The target is an IS66 family transposase from Limosilactobacillus reuteri, or possibly a single domain of it.

Target sequence: MSIWTAYCLVHIRREFYHITCLLNKEQLKNSKAYRVLQLMRPIFHEEKQLTYSNHKEKLVQRRLHVKPLMDKLYTYLENISFPQGRLKAAINNALKLRKRVYQIFEDGRVPLTNNPVEQAIRPSTLIRKNSLFAKSSA

The site lies mostly along the target's N-terminal helix, a mix of aromatic, aliphatic and basic side chains. The starting design was an 86-residue minibinder with two helices, whose placement on the target was uncertain.

Starting design: NKSIEEIMAEMIEIYDRMFREFDKILAILNKMLKKLKEKKKNGNGGAGEDIEKVKEMIKYLMKYIKAADKFEKYNMRKLMERLEAQ

Here is the predicted structure of the unmutated complex.
Amino acid sequence: MSIWTAYCLVHIRREFYHITCLLNKEQLKNSKAYRVLQLMRPIFHEEKQLTYSNHKEKLVQRRLHVKPLMDKLYTYLENISFPQGRLKAAINNALKLRKRVYQIFEDGRVPLTNNPVEQAIRPSTLIRKNSLFAKSSA
Amino acid sequence: NKSIEEIMAEMIEIYDRMFREFDKILAILNKMLKKLKEKKKNGNGGAGEDIEKVKEMIKYLMKYIKAADKFEKYNMRKLMERLEAQ
Repeated sequence: MSIWTAYCLVHIRREFYHITCLLNKEQLKNSKAYRVLQLMRPIFHEEKQLTYSNHKEKLVQRRLHVKPLMDKLYTYLENISFPQGRLKAAINNALKLRKRVYQIFEDGRVPLTNNPVEQAIRPSTLIRKNSLFAKSSA
Repeated sequence: NKSIEEIMAEMIEIYDRMFREFDKILAILNKMLKKLKEKKKNGNGGAGEDIEKVKEMIKYLMKYIKAADKFEKYNMRKLMERLEAQ
């Protein structure tokens, strides 16, 4: 039950990322794959920001802060009309894995990422977050 | 001395880093291709050979990425099967 969910999410993101790597700037702006990545980014960001003392508290925090973002992602995926080629394959993979991914909202022990992040607040993490957002506009 | 879960976590991280490096190379090749196509538009006929070489490099890199993805998926499935057998 454990790490497989984290693998599934990383794999889903990677499929959409591969699609965007061959796009020029104009294609990228209009890309559904890029929009998916924009919707996924805050999910990982919010998960890293959570504070909790145990897996039950982690579950509550996930339902409050992560689940709305995950719901927004899957609503967008469901509403993409007539996807083609690699985009269709990536969307179908993400939709197929929905139940596995959503297990993080049923059990706080199920990891979302493979990062063994501690529960404590980290001031140096705040500095890095600002740098990460400023670097990537694509 | 490492648990199956720890091994899986390390593999996810290693493969994620590897794929990011492949994507960086792919981005470089795409920039090169764009520059070569601009040169061809401006009358540099020699750019045509280089365009085809860069296209071939992109093709082979994408083939390696696909194969590496299948290899990762296979190994992660095998490790997951062992974890569930405990």

All structures and binding effects described here were computed, not measured in an experiment. Each mutant was made from the baseline, the best design up to that point, and compared with it.

## Mutant 1: p.Leu83Tyr

The change p.Leu83Tyr gave a predicted loss of binding. It put a larger, aromatic side chain near the end of the binder's second helix, but neither version docked reliably enough to show why that mattered.

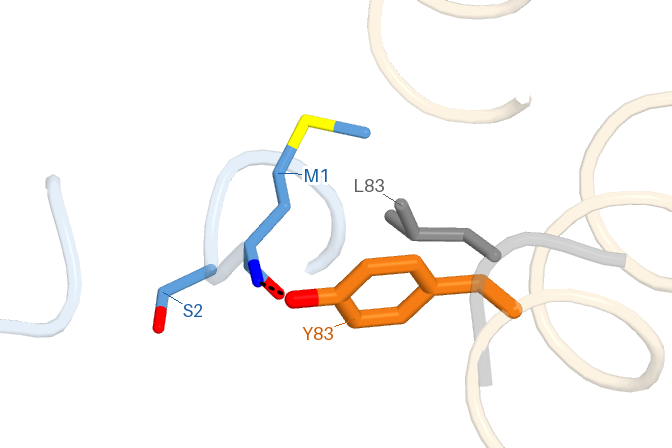
The change p.Leu83Tyr, with the old side chain in gray, the new one in orange and target Met1 and Ser2 in blue. Here and below, any dashes link polar atoms that lie close in one sampled model; the text counts only contacts that most of the models share.

## Mutant 2: p.Lys73His

With p.Lys73His, the design scored level with the baseline. Trading a long, positive side chain on the second helix for a mostly neutral ring left the binder's position unresolved.

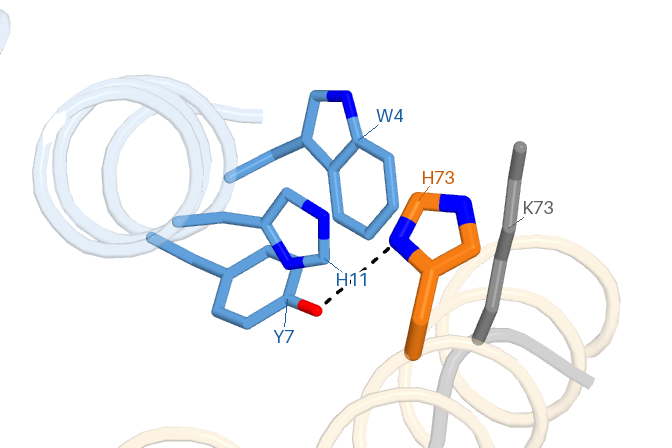
Close-up of p.Lys73His with target Trp4, Tyr7 and His11.

## Mutant 3: p.Met62Leu

The modelled interaction got weaker with p.Met62Leu. Leucine kept this second-helix position hydrophobic while adding a branch. Without a dependable placement for either version, the cause remained unclear.

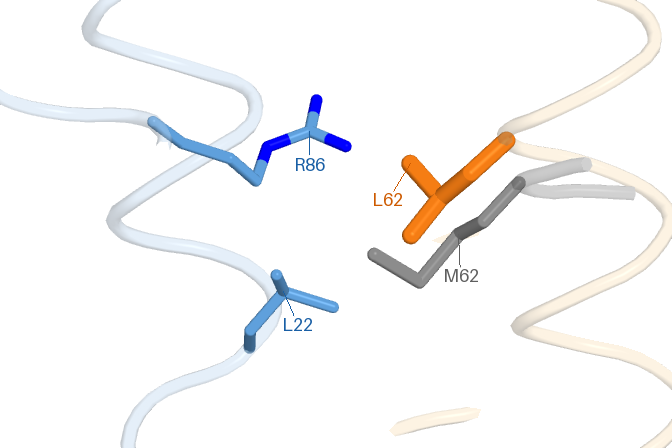
Close-up of p.Met62Leu with target Leu22 and Arg86.

## Mutant 4: p.Glu72Ala

Next, p.Glu72Ala was predicted to diminish binding. Alanine removed a negative charge from the second helix, which may matter against a site bearing arginines, though the docking was too uncertain to identify a lost contact.

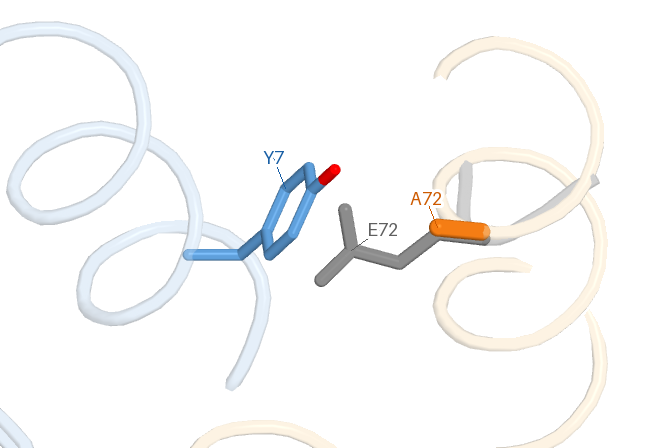
The change p.Glu72Ala with target Tyr7, the old binder laid onto the new pose.

## Mutant 5: p.Ile12Val

The p.Ile12Val mutant scored below the baseline. Valine is one carbon smaller, so this first-helix position may have lost some packing, but neither model supplied trustworthy contacts.

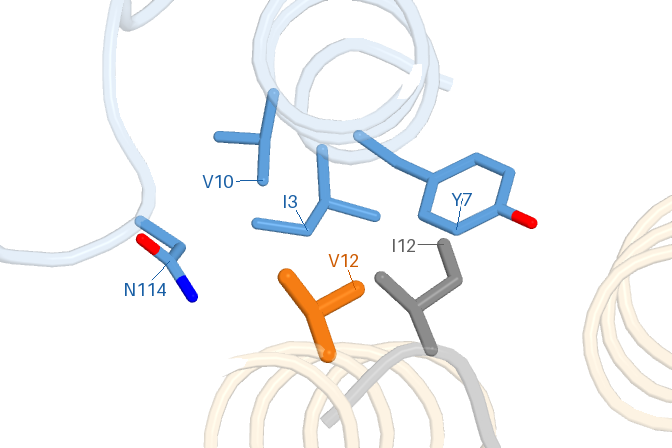
Close-up of p.Ile12Val with target Ile3, Tyr7, Val10 and Asn114.

## Mutant 6: p.Ala9Lys

Introducing p.Ala9Lys led to a predicted loss. A small side chain on the first helix became long and positive, and the binding geometry was too doubtful to explain the result.

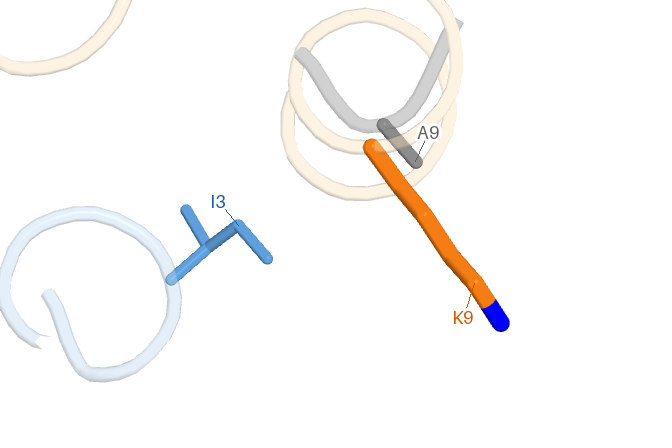
The change p.Ala9Lys with target Ile3, the old binder laid onto the new pose.

## Mutant 7: p.Phe19Glu

After p.Phe19Glu, the modelled interaction was weaker. Replacing an aromatic ring on the first helix with a carboxylate may have cost hydrophobic packing, although neither design had a settled position on the target.

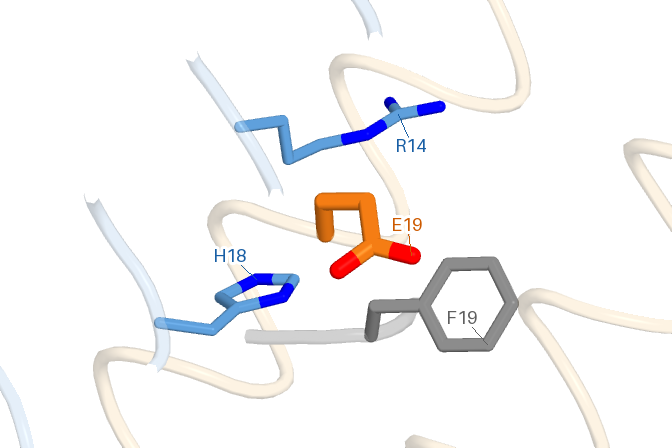
Close-up of p.Phe19Glu with target Arg14 and His18.

## Mutant 8: p.Met76Phe

The change p.Met76Phe left predicted binding about the same. This second-helix position stayed hydrophobic, and the binder's placement stayed ambiguous.

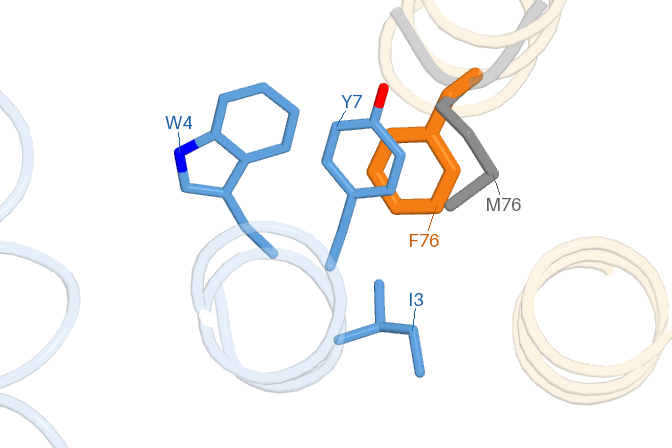
Close-up of p.Met76Phe with target Ile3, Trp4 and Tyr7.

## Mutant 9: p.Asp69Ser

With p.Asp69Ser, predicted binding hardly moved. The new serine on the second helix grazed target His11 and Arg14, but the baseline offered no reliable contacts for comparison.

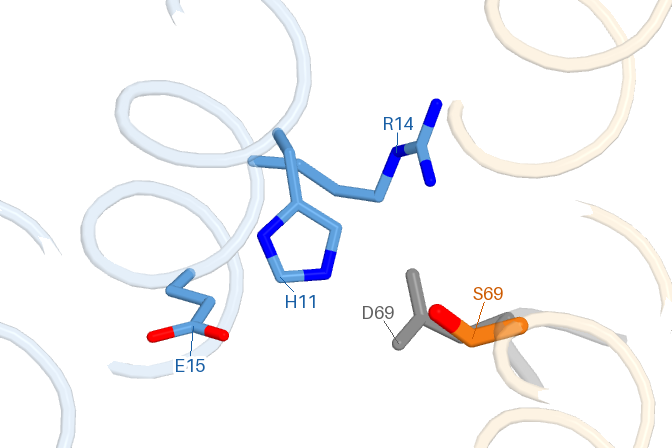
Close-up of p.Asp69Ser with target His11, Arg14 and Glu15.

## Mutant 10: p.Ala9Arg

The p.Ala9Arg mutant scored on a par with the baseline, which was still the starting design. Neither docked convincingly. Since arginine was tolerated, positive charge alone seems unlikely to explain the earlier predicted loss with lysine.

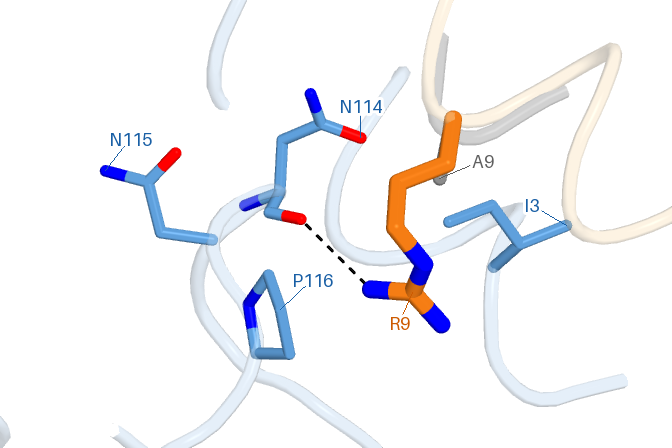
Close-up of p.Ala9Arg with target Ile3, Asn114, Asn115 and Pro116.

## Mutant 11: p.Met62Glu

The change p.Met62Glu produced a large predicted gain and was carried forward as the new baseline. The binder now had a defined position, with Glu62 on its second helix forming a salt bridge to target Arg86. Neither methionine nor the leucine tried earlier could pair with that positive charge, suggesting that the carboxylate helped anchor the binder in one orientation.

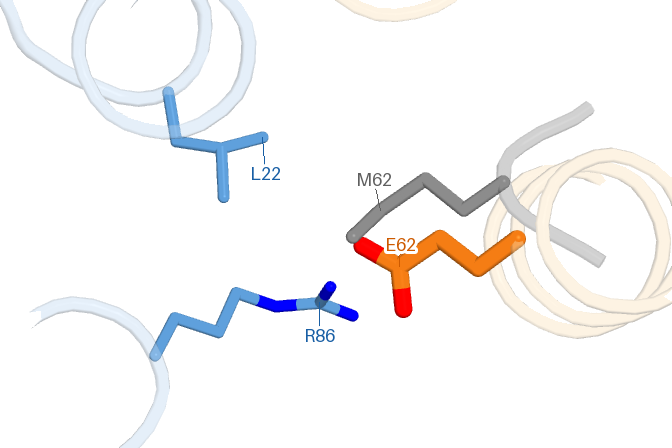
Close-up of p.Met62Glu with target Leu22 and Arg86.

## Mutant 12: p.Asp23Phe

Adding p.Asp23Phe was predicted to boost binding, and the baseline now carried both changes. On the first helix, the aspartate had rested against target Tyr17, His18 and Cys21 and hydrogen-bonded to His18. Phenylalanine gave up that bond, kept those neighbours and also reached target Arg14. Meanwhile, binder Glu62 gained a hydrogen bond to His18.

A broad nonpolar ring probably suits this patch better than a charge, which is costly to shield from water. The histidine's new partner may also have made up for the lost bond.

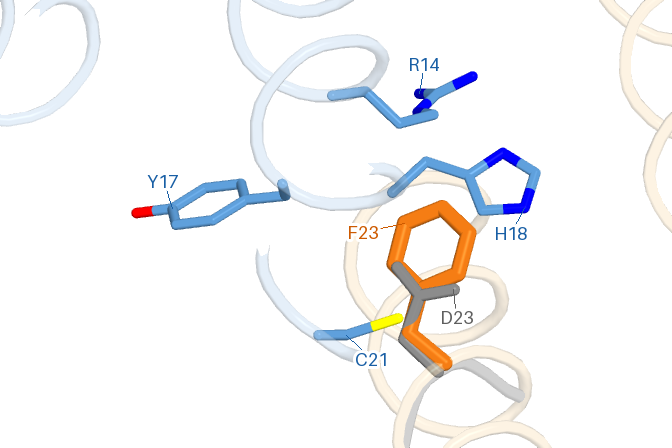
Close-up of p.Asp23Phe with target Arg14, Tyr17, His18 and Cys21.

## Mutant 13: p.Met80Gln

The change p.Met80Gln made little difference to predicted binding and was not kept. Like methionine, glutamine at this second-helix position lay against target Trp4. It added a hydrogen bond to target Ser2, and binder Lys73 came to rest on target Tyr7, so extra contacts did not automatically mean a better design.

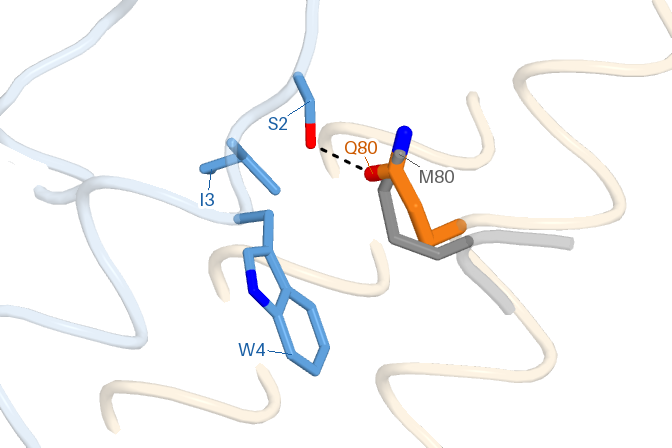
Close-up of p.Met80Gln with target Ser2, Ile3 and Trp4.

## Mutant 14: p.Asn30Asp

With p.Asn30Asp, the modelled interaction held steady, and so did the baseline. The asparagine on the first helix had only brushed target Leu22, whereas aspartate packed against it. A carboxylate has little to offer a leucine, which may be why the closer contact earned nothing.

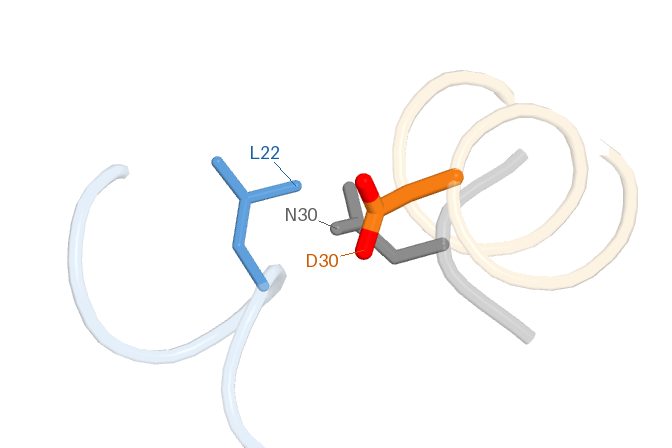
Close-up of p.Asn30Asp with target Leu22.

## Mutant 15: p.Ile12Met

The p.Ile12Met mutant scored below the baseline. Isoleucine had nestled among target Tyr7, Val10 and Asn114. Methionine kept Tyr7 and Asn114 and reached Ile3 and Ala6, but lost Val10. Together with the earlier valine result, this suggests that the spot favors both the size and the branched shape of isoleucine.

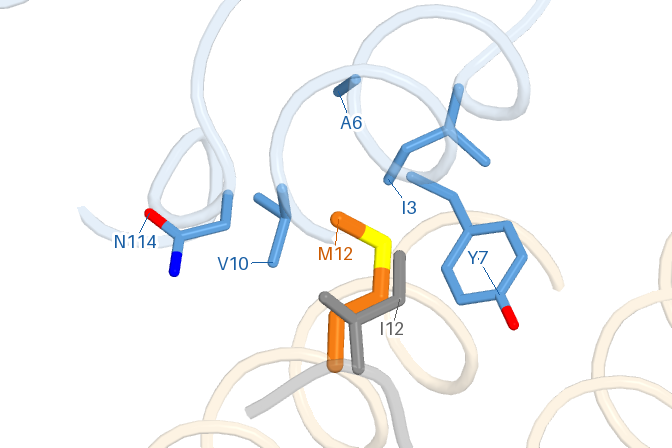
Close-up of p.Ile12Met with target Ile3, Ala6, Tyr7, Val10 and Asn114.

## Mutant 16: p.Leu83Tyr

Tried on the current baseline, p.Leu83Tyr was again predicted to diminish binding. Leucine and tyrosine each made only glancing contact with target Met1, so the contacts did not account for the loss.

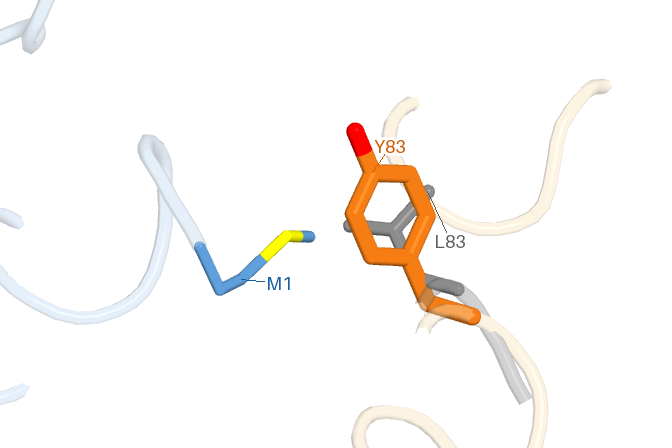
Close-up of p.Leu83Tyr with target Met1.

## Mutant 17: p.Glu62Pro

After p.Glu62Pro, the modelled interaction became far weaker. Glutamate had made a salt bridge to target Arg86 and a hydrogen bond to target His18, while proline kept no consistent contact. Proline also lacks the backbone amide hydrogen that helps hold a helix together, so strain in the second helix may have compounded the loss of those bonds.

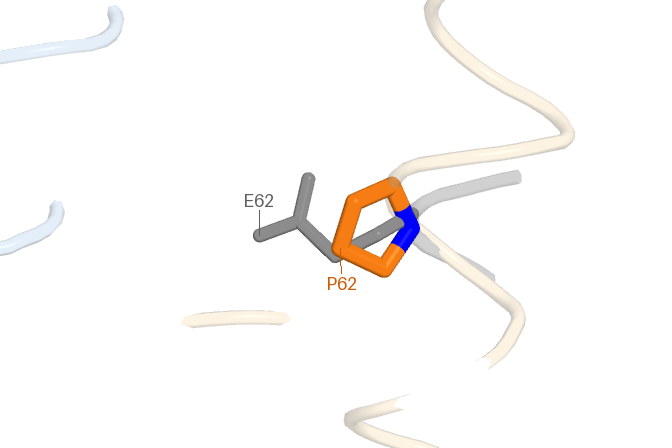
The change p.Glu62Pro, the old binder laid onto the new pose, with no target residue near enough to draw.

## Mutant 18: p.Asp16Glu

The change p.Asp16Glu was essentially neutral for predicted binding and was not adopted. From the first helix, either acid sat against target Val10 and formed salt bridges with target Arg13 and Arg14. Those flexible arginines could presumably accommodate the extra length.

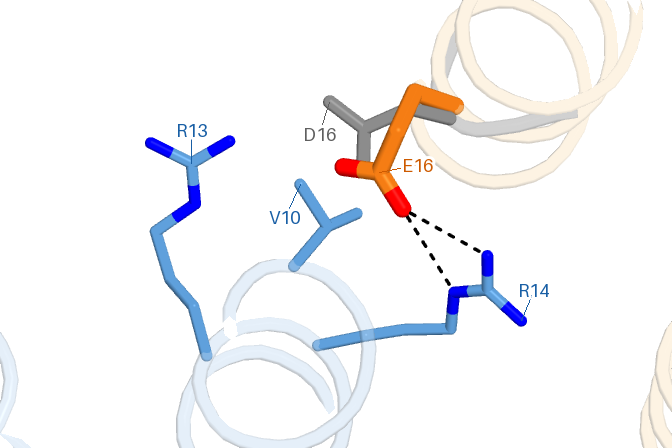
Close-up of p.Asp16Glu with target Val10, Arg13 and Arg14.

## Mutant 19: p.Glu5Ser

The p.Glu5Ser mutant scored much like the baseline and did not replace it. Near the start of the first helix, glutamate had skimmed target Met1 and serine skimmed target Ile3, consistent with a peripheral position. Binder Asn30 also picked up a hydrogen bond to the backbone of target Leu22, with no evident net benefit.

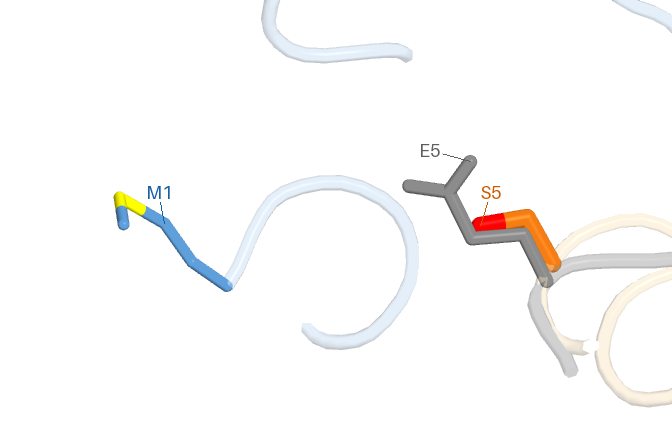
Close-up of p.Glu5Ser with target Met1.

## What this target wants from a binder

The best design was mutant 12, carrying p.Asp23Phe/p.Met62Glu. It scored far above the starting design, and its interface was predicted with confidence.

Final design: NKSIEEIMAEMIEIYDRMFREFFKILAILNKMLKKLKEKKKNGNGGAGEDIEKVKEMIKYLEKYIKAADKFEKYNMRKLMERLEAQ

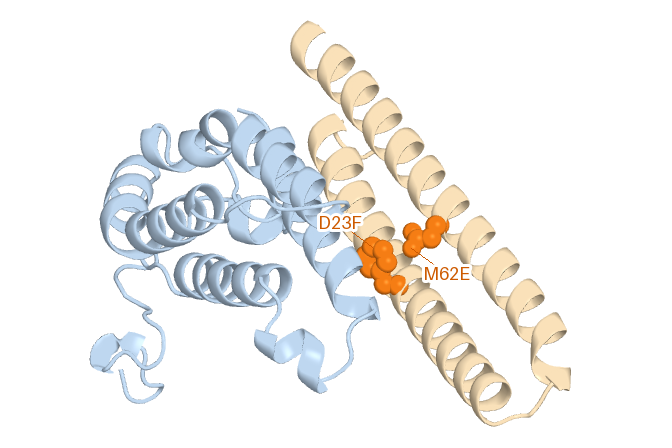
The whole final complex, with the target in pale blue, the binder in pale orange and the side chains that differ from the start as orange spheres.

The predictions favor acidic side chains opposite the target's arginines. The clearest case was binder Glu62, which paired with target Arg86 and hydrogen-bonded to His18. At binder position 16, either aspartate or glutamate served to engage target Arg13 and Arg14. Binder Asp69 and Glu72 also formed salt bridges with Arg14, the former hydrogen-bonding to target His11 and the latter leaning on target Tyr7. Removing the acid was tolerated at 69 but not at 72, though both were tested only in the uncertainly placed starting design.

Around those charges, the models favor well-fitted nonpolar side chains: phenylalanine at binder position 23 against target Arg14, Tyr17, His18 and Cys21, and isoleucine at 12 against target Tyr7, Val10 and Asn114. Elsewhere on the first helix, binder Met8, Ala9, Phe19 and Leu26 met target Ile3, Asn114, Arg14 and Leu22, respectively, with Ala9 adding a backbone hydrogen bond. On the second helix, binder Met76, Arg77 and Met80 covered target Trp4, and there was some latitude at 76 and 80.

The predictions argue against proline or a hydrophobic residue in place of binder Glu62, valine or methionine at 12, glutamate at 19, alanine at 72, lysine at 9 and tyrosine at 83. Extra contacts at the rim brought little. Above all, they favor an acid within reach of target Arg86 and an aromatic ring on the patch around target Tyr17 and His18.